Shaping a nanobody against a BLUF domain-containing protein

The target, a BLUF domain-containing protein from an Acetobacteraceae bacterium: MSAALRRLCYFSQSLIEGSAEAKAQEIERLLAVARRVNAEMSVTGMLMTSEDCFAQILEGTPEAVGEIYGRIRQDGRHAGVTLLRDDPVADRAFAGWAMRSVHSLSWPQLAAMRPQPLYERLNALATEPAAPQ

The starting nanobody: DVQLVESGGGLVQAGGSLGLSCAASGTIFNVMYVGWYRQAPGKQREMVATSARGGRLEYADSAKGRFTISRDNAKNTVYLQMNSLKPEDTAVYYCNYSLLKPGNILEFYWGQGTQVTVSS

Predicted structure:
């Protein structure tokens, strides 16, 4: 059996503070680095953001996902990184790596949920088709 | 180390009011959230009300307009005033403190819970 792809899902509390503009600028700085690094390492997935949450699905080789997740755990822009799933998978669910704002995500509400229903909710949000402009 | 003790629960008729309090003891610093959660029999625990660092308040839709969270930092106490109580509010109510520790680790402390029963 060849090595399978790895898919990992986590959520965390955002520590990004400030005005809506300052928060957006910090998110753009995060995205600039993430797009480049994930593309270089062939990591695909979805970052979901809200006022107080990050949630993300990452997929790629075990080594690449491990490297990226290791950097994420050390990033000072969030806290309480909680792993929900970490599985071998046969196929990618995402064509690339992207970010989506999901205003309904609330860290106190997610932190109260059991892991399996929470993962199912986040996976549904991450794979939801984008709304038309 | 942090301990949380809830009090103020009890039996009350629909339409009545209860005030819950949660006294925290131990080393309390870098508090990110304090809040009240509840769990009814056979249901998942749900957020009722939270107060974030910086003063942001959040309420569950079912609590909006009826419940008020407040805190007294000098006493390390958080309160939940519950008005216009309904039988659907029957649950064990828990307080929670979320503390930020070095290394961006969140530690959660939960109380033992206090029973609120609303009879029709």
């Amino acid at each position: 059996m060849s090595a399978a792809l790895r898919r990992l899902c986590y959520f965390s509390q955002s520590l990004i503070e400030g005005s809506a503009e300052a928060k957006a600028q910090e998110i753009e700085r995060l995205l600039a680095v993430a797009r480049r690094v994930n593309a270089e390492m062939s990591v695909t997935g979805m970052l979901m953001t809200s006022e107080d949450c990050f949630a993300q699905i990452l997929e790629g080789t075990p080594e690449a996902v491990g490297e990226i997740y290791g950097r994420i755990r050390q990033d000072g822009r969030h806290a309480g990184v909680t792993l929900l799933r970490d599985d071998p998978v046969a196929d990618r669910a995402f064509a690339g790596w992207a970010m989506r704002s999901v205003h309904s995500l609330s860290w106190p509400q997610l932190a109260a949920m059991r892991p399996q229903p929470l993962y199912e909710r986040l996976n549904a949000l991450a794979t939801e088709p984008a709304a038309p402009q | 180390d942090v301990q949380l003790v809830e009090s103020g629960g009890g039996l009350v008729q629909a339409g009545g009011s209860l005030g819950l309090s949660c006294a925290a003891s131990g080393t309390i610093f870098n508090v990110m959230y304090v809040g009240w959660y509840r769990q009814a029999p056979g249901k998942q625990r749900e957020m009722v009300a939270t107060s974030a660092r910086g003063g942001r308040l959040e309420y569950a839709d079912s609590a909006k307009g009826r419940f008020t969270i407040s805190r007294d930092n000098a006493k390390n106490t958080v309160y939940l005033q519950m008005n216009s109580l309904k039988p659907e509010d029957t649950a064990v109510y828990y307080c929670n403190y979320s503390l930020l520790k070095p290394g961006n680790i969140l530690e959660f402390y939960w109380g033992q819970g206090t029973q609120v029963t609303v009879s029709s």

Residues are numbered sequentially along each chain, not by an antibody scheme. Every structure and effect on binding here is computed, not measured.

The site includes the target's helical W107, P108, Q109 and A112, its strand residue Q13, and loops bearing L15, acidic E51 and D52, and H78 to G80. The binder covers it with all three CDRs and framework residues Y37 and M47. The parent sequence is the best design so far, initially the starting nanobody.

Q: Is R56K with L106F harmful or helpful?

A: Harmful, the prediction suggests. In the parent, R56 in CDR2 forms a salt bridge with target D52, and L106 in CDR3 nestles against target Q13, A79, G80 and W107. Lysine keeps the charge and phenylalanine adds bulk, but the variant cannot be placed reliably, so neither can be singled out. The parent stays.

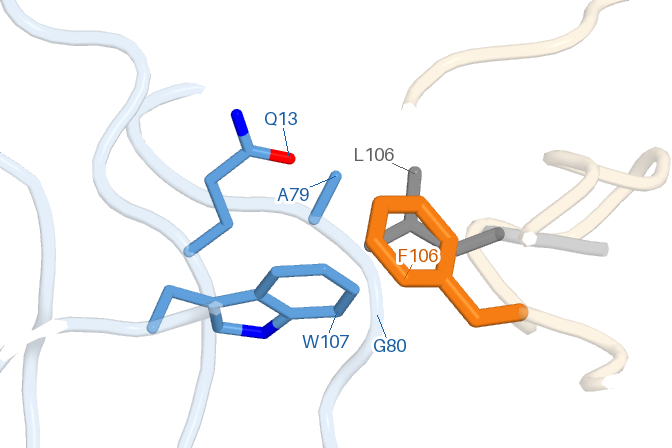
L106F beside target Q13, A79, G80 and W107, with the old side chain gray, the new one orange and target residues blue. Dashes in these pictures mark polar contacts in a single prediction; the text follows the consensus of the predictions, so the two can differ.

Q: Is the Y33H, R53Y variant expected to keep, gain or lose binding?

A: It is likely to lose binding, and is dropped. Y33 in CDR1 lies against target Q13, W107 and P108 and hydrogen-bonds to D52, while R53 in CDR2 pairs with target E17. A smaller ring and a lost charge could both cost something, though the variant's position is too uncertain to tell.

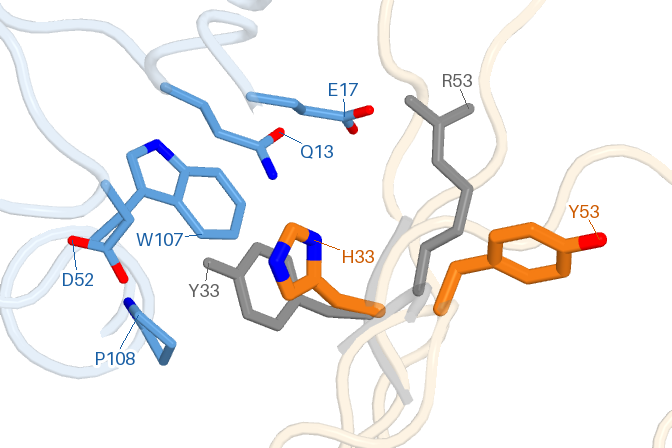
Y33H and R53Y laid onto the parent's pose, with target Q13, E17, D52, W107 and P108.

Q: F108Y: keep or toss?

A: Keep; predicted binding improves, and this becomes the parent sequence. Binder position 108, in CDR3, rests against target W107 with either ring. The added hydroxyl finds no new partner, so the contacts leave the gain unexplained.

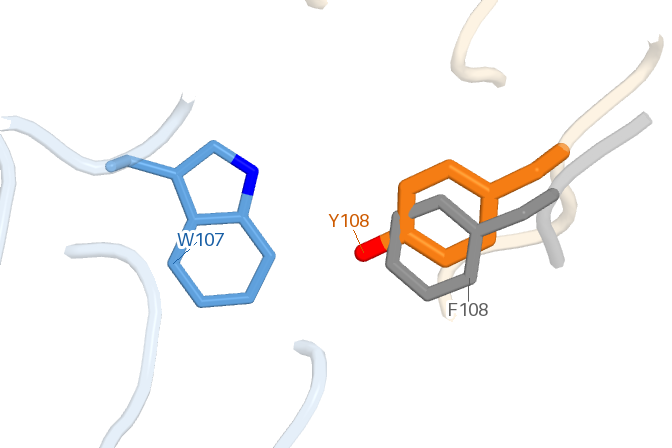
F108Y beside target W107.

Q: What's the likely effect of R56Y with L100I?

A: A large predicted loss in binding, so the parent stands. Tyrosine cannot replace the binder's salt bridge from R56 to target D52. Isoleucine moves a branch closer to the backbone at L100, a CDR3 residue that only grazes target L15 and A79. No dependable arrangement emerges, and either mutation could be responsible.

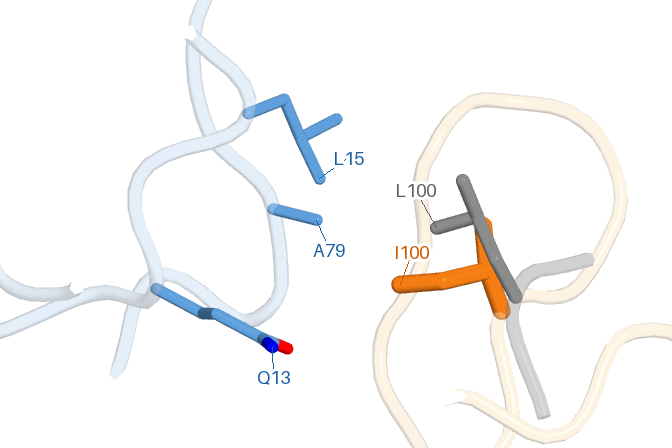
L100I near target Q13, L15 and A79.

Q: Is R56K alone harmful or helpful?

A: Neither, by the prediction, and R56 is retained. The shorter lysine gives up the salt bridge to target D52 and just brushes E51, while binder S98 in CDR3 comes against target W107. That particular bridge seems dispensable, at least when a positive charge remains near the acidic loop.

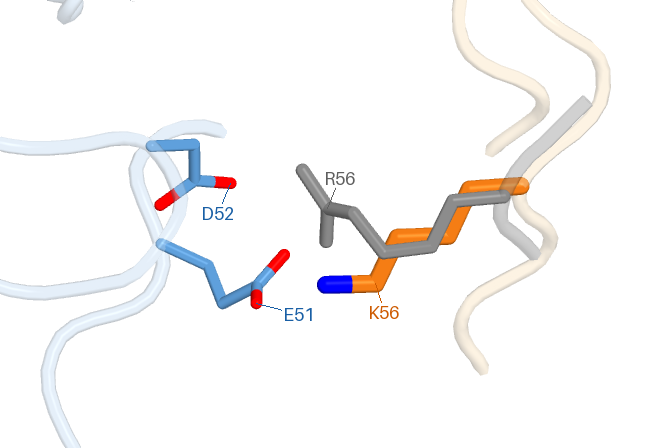
R56K near target E51 and D52.

Q: Should Y33F with Y108Q keep, gain or lose binding?

A: It is predicted to gain, and both mutations enter the parent sequence. F33 cannot hydrogen-bond to target D52, but still touches it along with Q13, W107 and P108. Binder Q108 stays against target W107 despite having no ring. Elsewhere, binder Y37 and S98 settle against target P108 and W107 respectively, while framework Q44 loses its packing with target R114. Neither the hydroxyl at 33 nor the ring at 108 appears essential, but the credit cannot be divided.

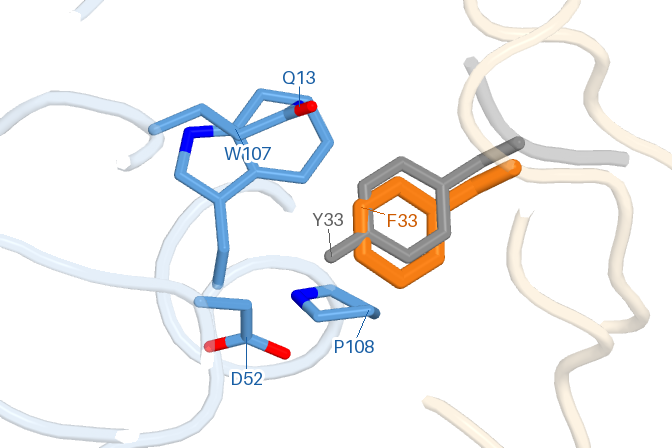
Y33F among target Q13, D52, W107 and P108.

Q: L106F alone: keep or toss?

A: Toss; predicted binding worsens sharply. F106 still meets target Q13, G80 and W107 but loses A79. Nearby binder N104 also loses A79, along with its backbone hydrogen bond to G80, although Q44 regains target R114. In this parent, the larger ring appears to pry CDR3 away from the target loop.

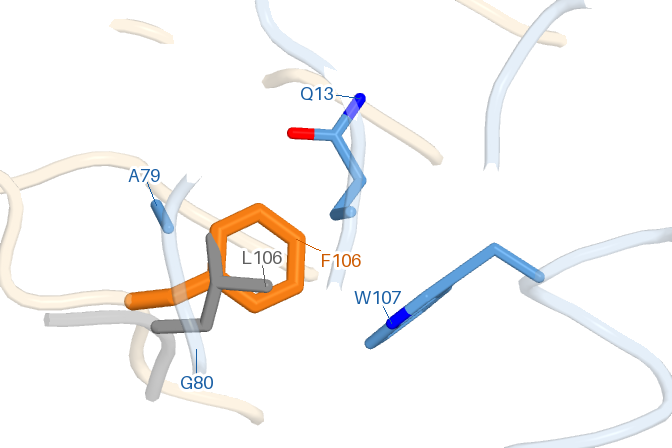
L106F beside target Q13, A79, G80 and W107.

Q: What's the likely effect of R56Y with L106N?

A: Binding is expected to fall steeply, and the parent is unchanged. The binder loses the charge facing target D52 and puts a small polar amide where leucine fitted against A79, G80 and W107. Both are plausible costs, but the model offers no trustworthy complex in which to weigh them.

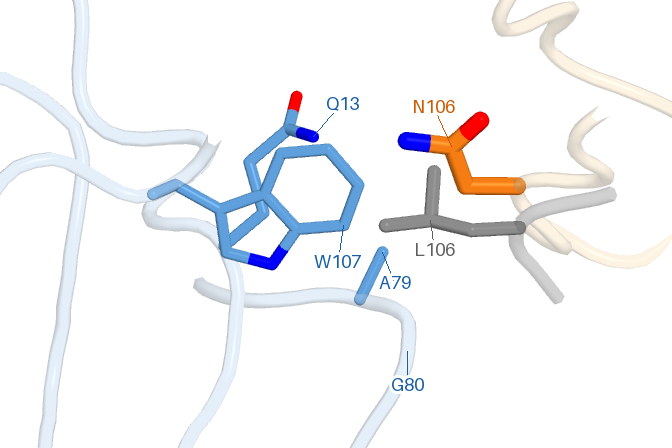
L106N laid onto the parent's pose, with target Q13, A79, G80 and W107.

Q: Is R56Y with N104I harmful or helpful?

A: Very harmful, as modelled, so it is discarded. Binder N104 hydrogen-bonds to the backbone of target H78, touches A79 and pairs backbone to backbone with G80. Isoleucine has no side-chain hydrogen bonds to offer and may bend the loop differently. The docking is uncertain, however, and the lost charge at binder position 56 could also account for the result.

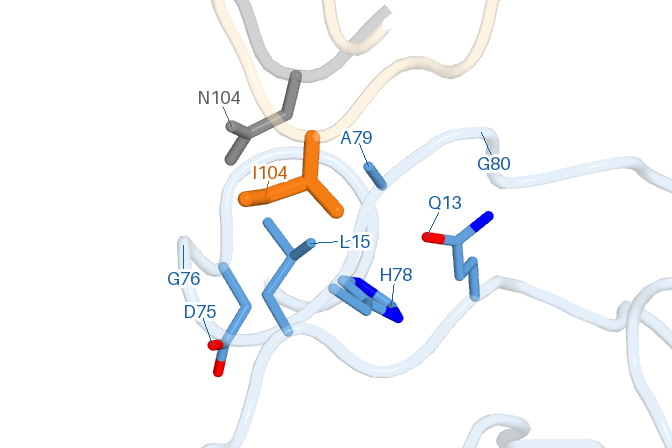
N104I laid onto the parent's pose, near target Q13, L15 and H78 to G80.

Q: Would S98I with L100Q be expected to keep, gain or lose binding?

A: It is expected to lose a great deal, and is not carried forward. In the parent, binder S98 adjoins target W107 and binder L100 leans on target L15. Isoleucine may crowd the tryptophan, and glutamine is a poorer partner for leucine. With no clear placement for the variant, both remain guesses.

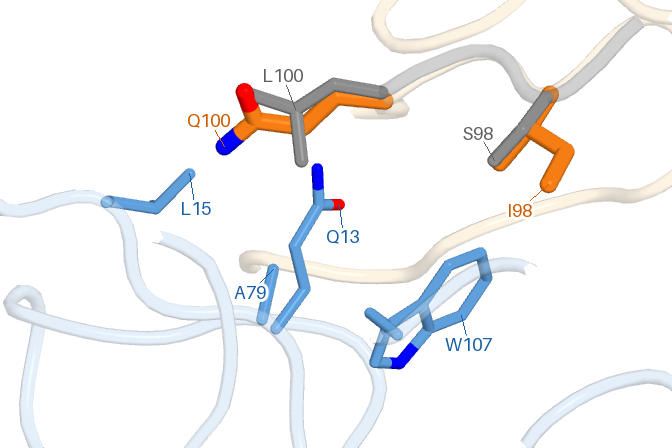
L100Q and S98I near target Q13, L15, A79 and W107.

Q: S98R: keep or toss?

A: Toss; computed binding is much worse, and the nanobody finds no convincing position. A long, charged arginine replaces the small serine beside target W107. Arginine can stack on tryptophan, but here it probably lacks the room.

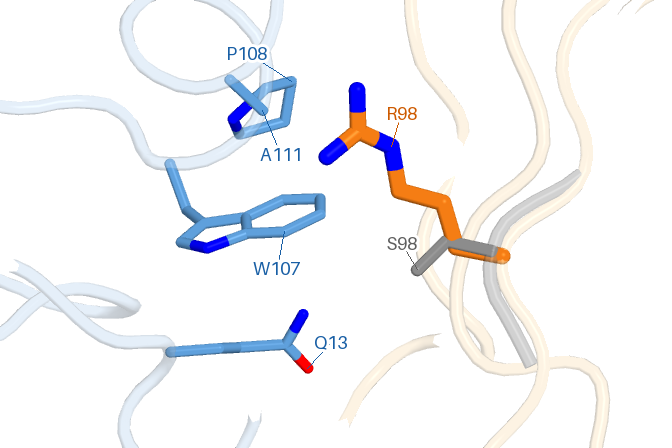
S98R laid onto the parent's pose, with target Q13, W107, P108 and A111.

Q: What's the likely effect of L106Y?

A: A large loss is predicted, so L106 stays. Tyrosine brings a ring and a hydroxyl to the space bounded by target Q13, A79, G80 and W107. The new contacts cannot be read reliably, but the result echoes L106F and suggests that this parent accommodates a ring poorly there.

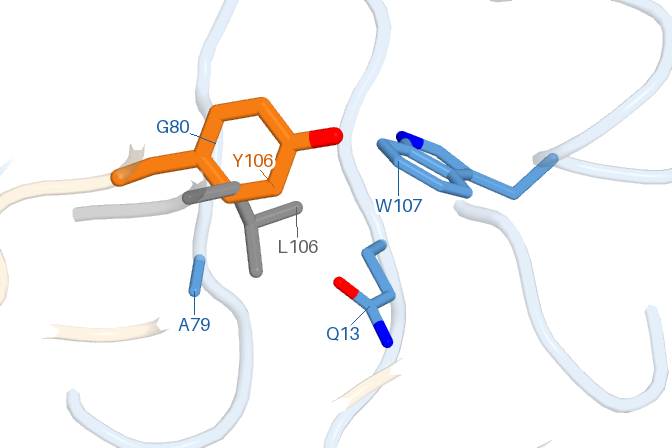
L106Y beside target Q13, A79, G80 and W107.

Q: Is F33R harmful or helpful?

A: Harmful, in the prediction, and F33 remains. R33 keeps contact with target W107 and P108, hydrogen-bonds to Q13 and forms a salt bridge with D52. Yet binder M32 loses target Q13, Y37 loses its hydrogen bond to the P108 backbone, and S98 leaves W107. The new polar bonds apparently do not repay the disturbed fit around them.

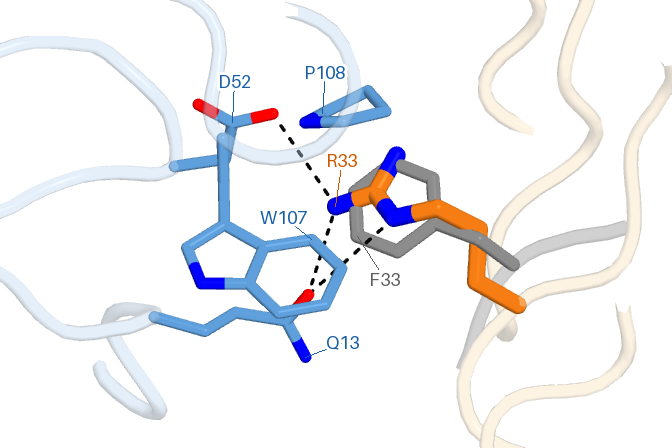
F33R among target Q13, D52, W107 and P108.

Q: Is the S98T, L106F variant expected to keep, gain or lose binding?

A: It is predicted to gain greatly, and becomes the parent sequence. Binder T98 only skims target W107, while F106 reaches Q13, A79, G80 and W107, and N104 keeps its hold on the target loop. Binder Q44 regains target R114, and R56 adds a salt bridge to E51, though it also nears the positive K23. Binder E58 escapes the like charge of target D52, while F33 loses D52 and Y37 its hydrogen bond to P108.

L106F alone fared far worse in the same parent, so threonine makes the difference, perhaps by adjusting CDR3 so the ring can fit. S98T is untested alone, so the gain belongs to the pair.

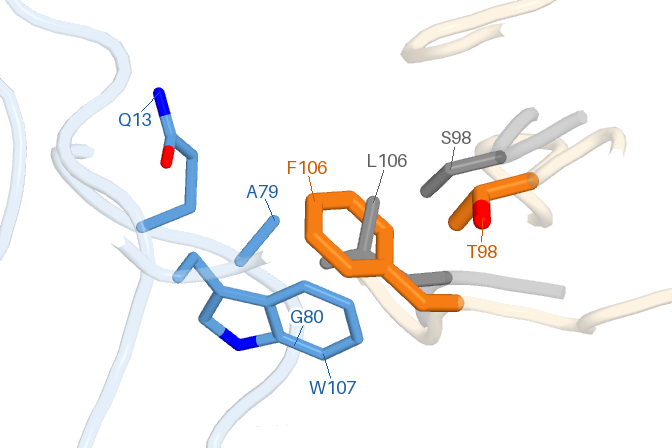
L106F and S98T beside target Q13, A79, G80 and W107.

Q: R56Y with F106V: keep or toss?

A: Toss; predicted binding drops sharply. Y56 has no lasting contact with the target, forfeiting the bridges to E51 and D52. The smaller V106 touches target A79, G80 and W107 but falls short of Q13. Binder F33 and T98 close on target D52 and W107 respectively, but M32 loses target L15 and E58 again approaches the like-charged D52. Either mutation could drive the loss.

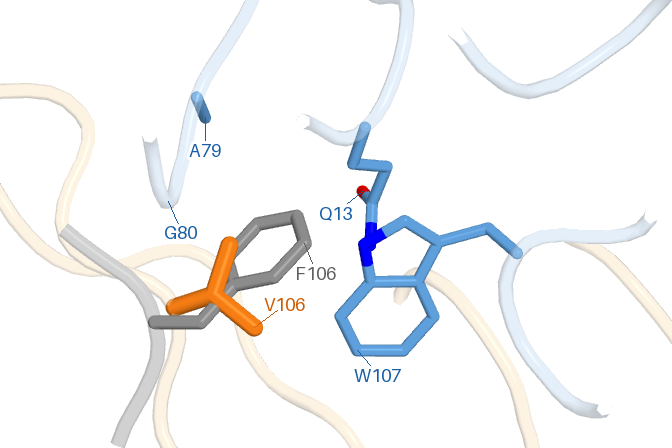
F106V beside target Q13, A79, G80 and W107.

Q: What's the likely effect of F33W with R56E?

A: A large computed loss in binding, which leaves the parent in place. Tryptophan enlarges the binder ring lying against target Q13, W107 and P108, and glutamate sets a negative charge opposite target E51 and D52. Crowding and repulsion are both plausible, but the complex is too poorly defined to separate them.

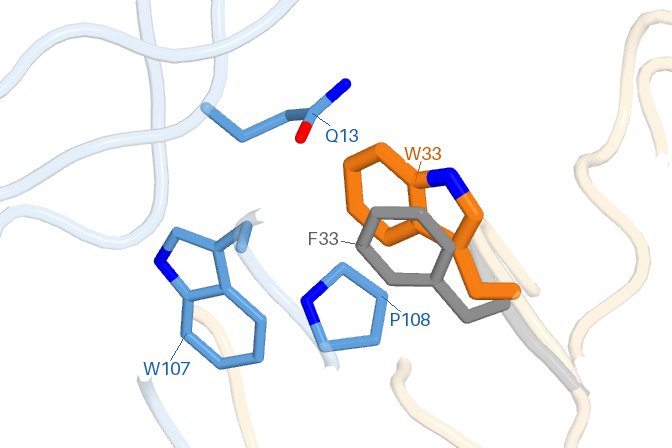
F33W laid onto the parent's pose, with target Q13, W107 and P108.

The best design overall carries Y33F, S98T, L106F and F108Q. Its interface is modelled with confidence, and it is predicted to bind far better than the start.

Its sequence: DVQLVESGGGLVQAGGSLGLSCAASGTIFNVMFVGWYRQAPGKQREMVATSARGGRLEYADSAKGRFTISRDNAKNTVYLQMNSLKPEDTAVYYCNYTLLKPGNIFEQYWGQGTQVTVSS

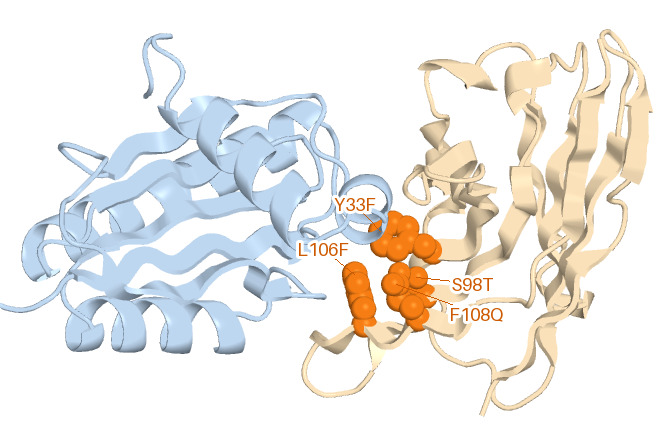
The whole final complex, with the target pale blue, the binder pale orange and side chains that differ from the start as orange spheres.

The predictions favor a close fit around target Q13, W107 and P108. At binder position 33 they favor phenylalanine over arginine, despite arginine's extra polar bonds. At 106 they favor phenylalanine when 98 is threonine, and leucine over either ring tried when 98 is serine. Position 98 seems to need a small side chain, whereas 108 accepts polar glutamine against W107.

Around this core, the favored design keeps N104 bonded to the backbone of the target's H78 to G80 loop, and a positive residue at 56 facing E51 and D52. Every variant lacking that charge is predicted to bind far worse, although each also carries another mutation. Binder M32, Y37, Q44, M47, T50 and E58 complete the interface without being tested. The predictions argue against bulk at 98 and against loosening CDR3 from the target loop, and they favor judging nearby positions together, since a residue that fares badly alone can do well with a partner.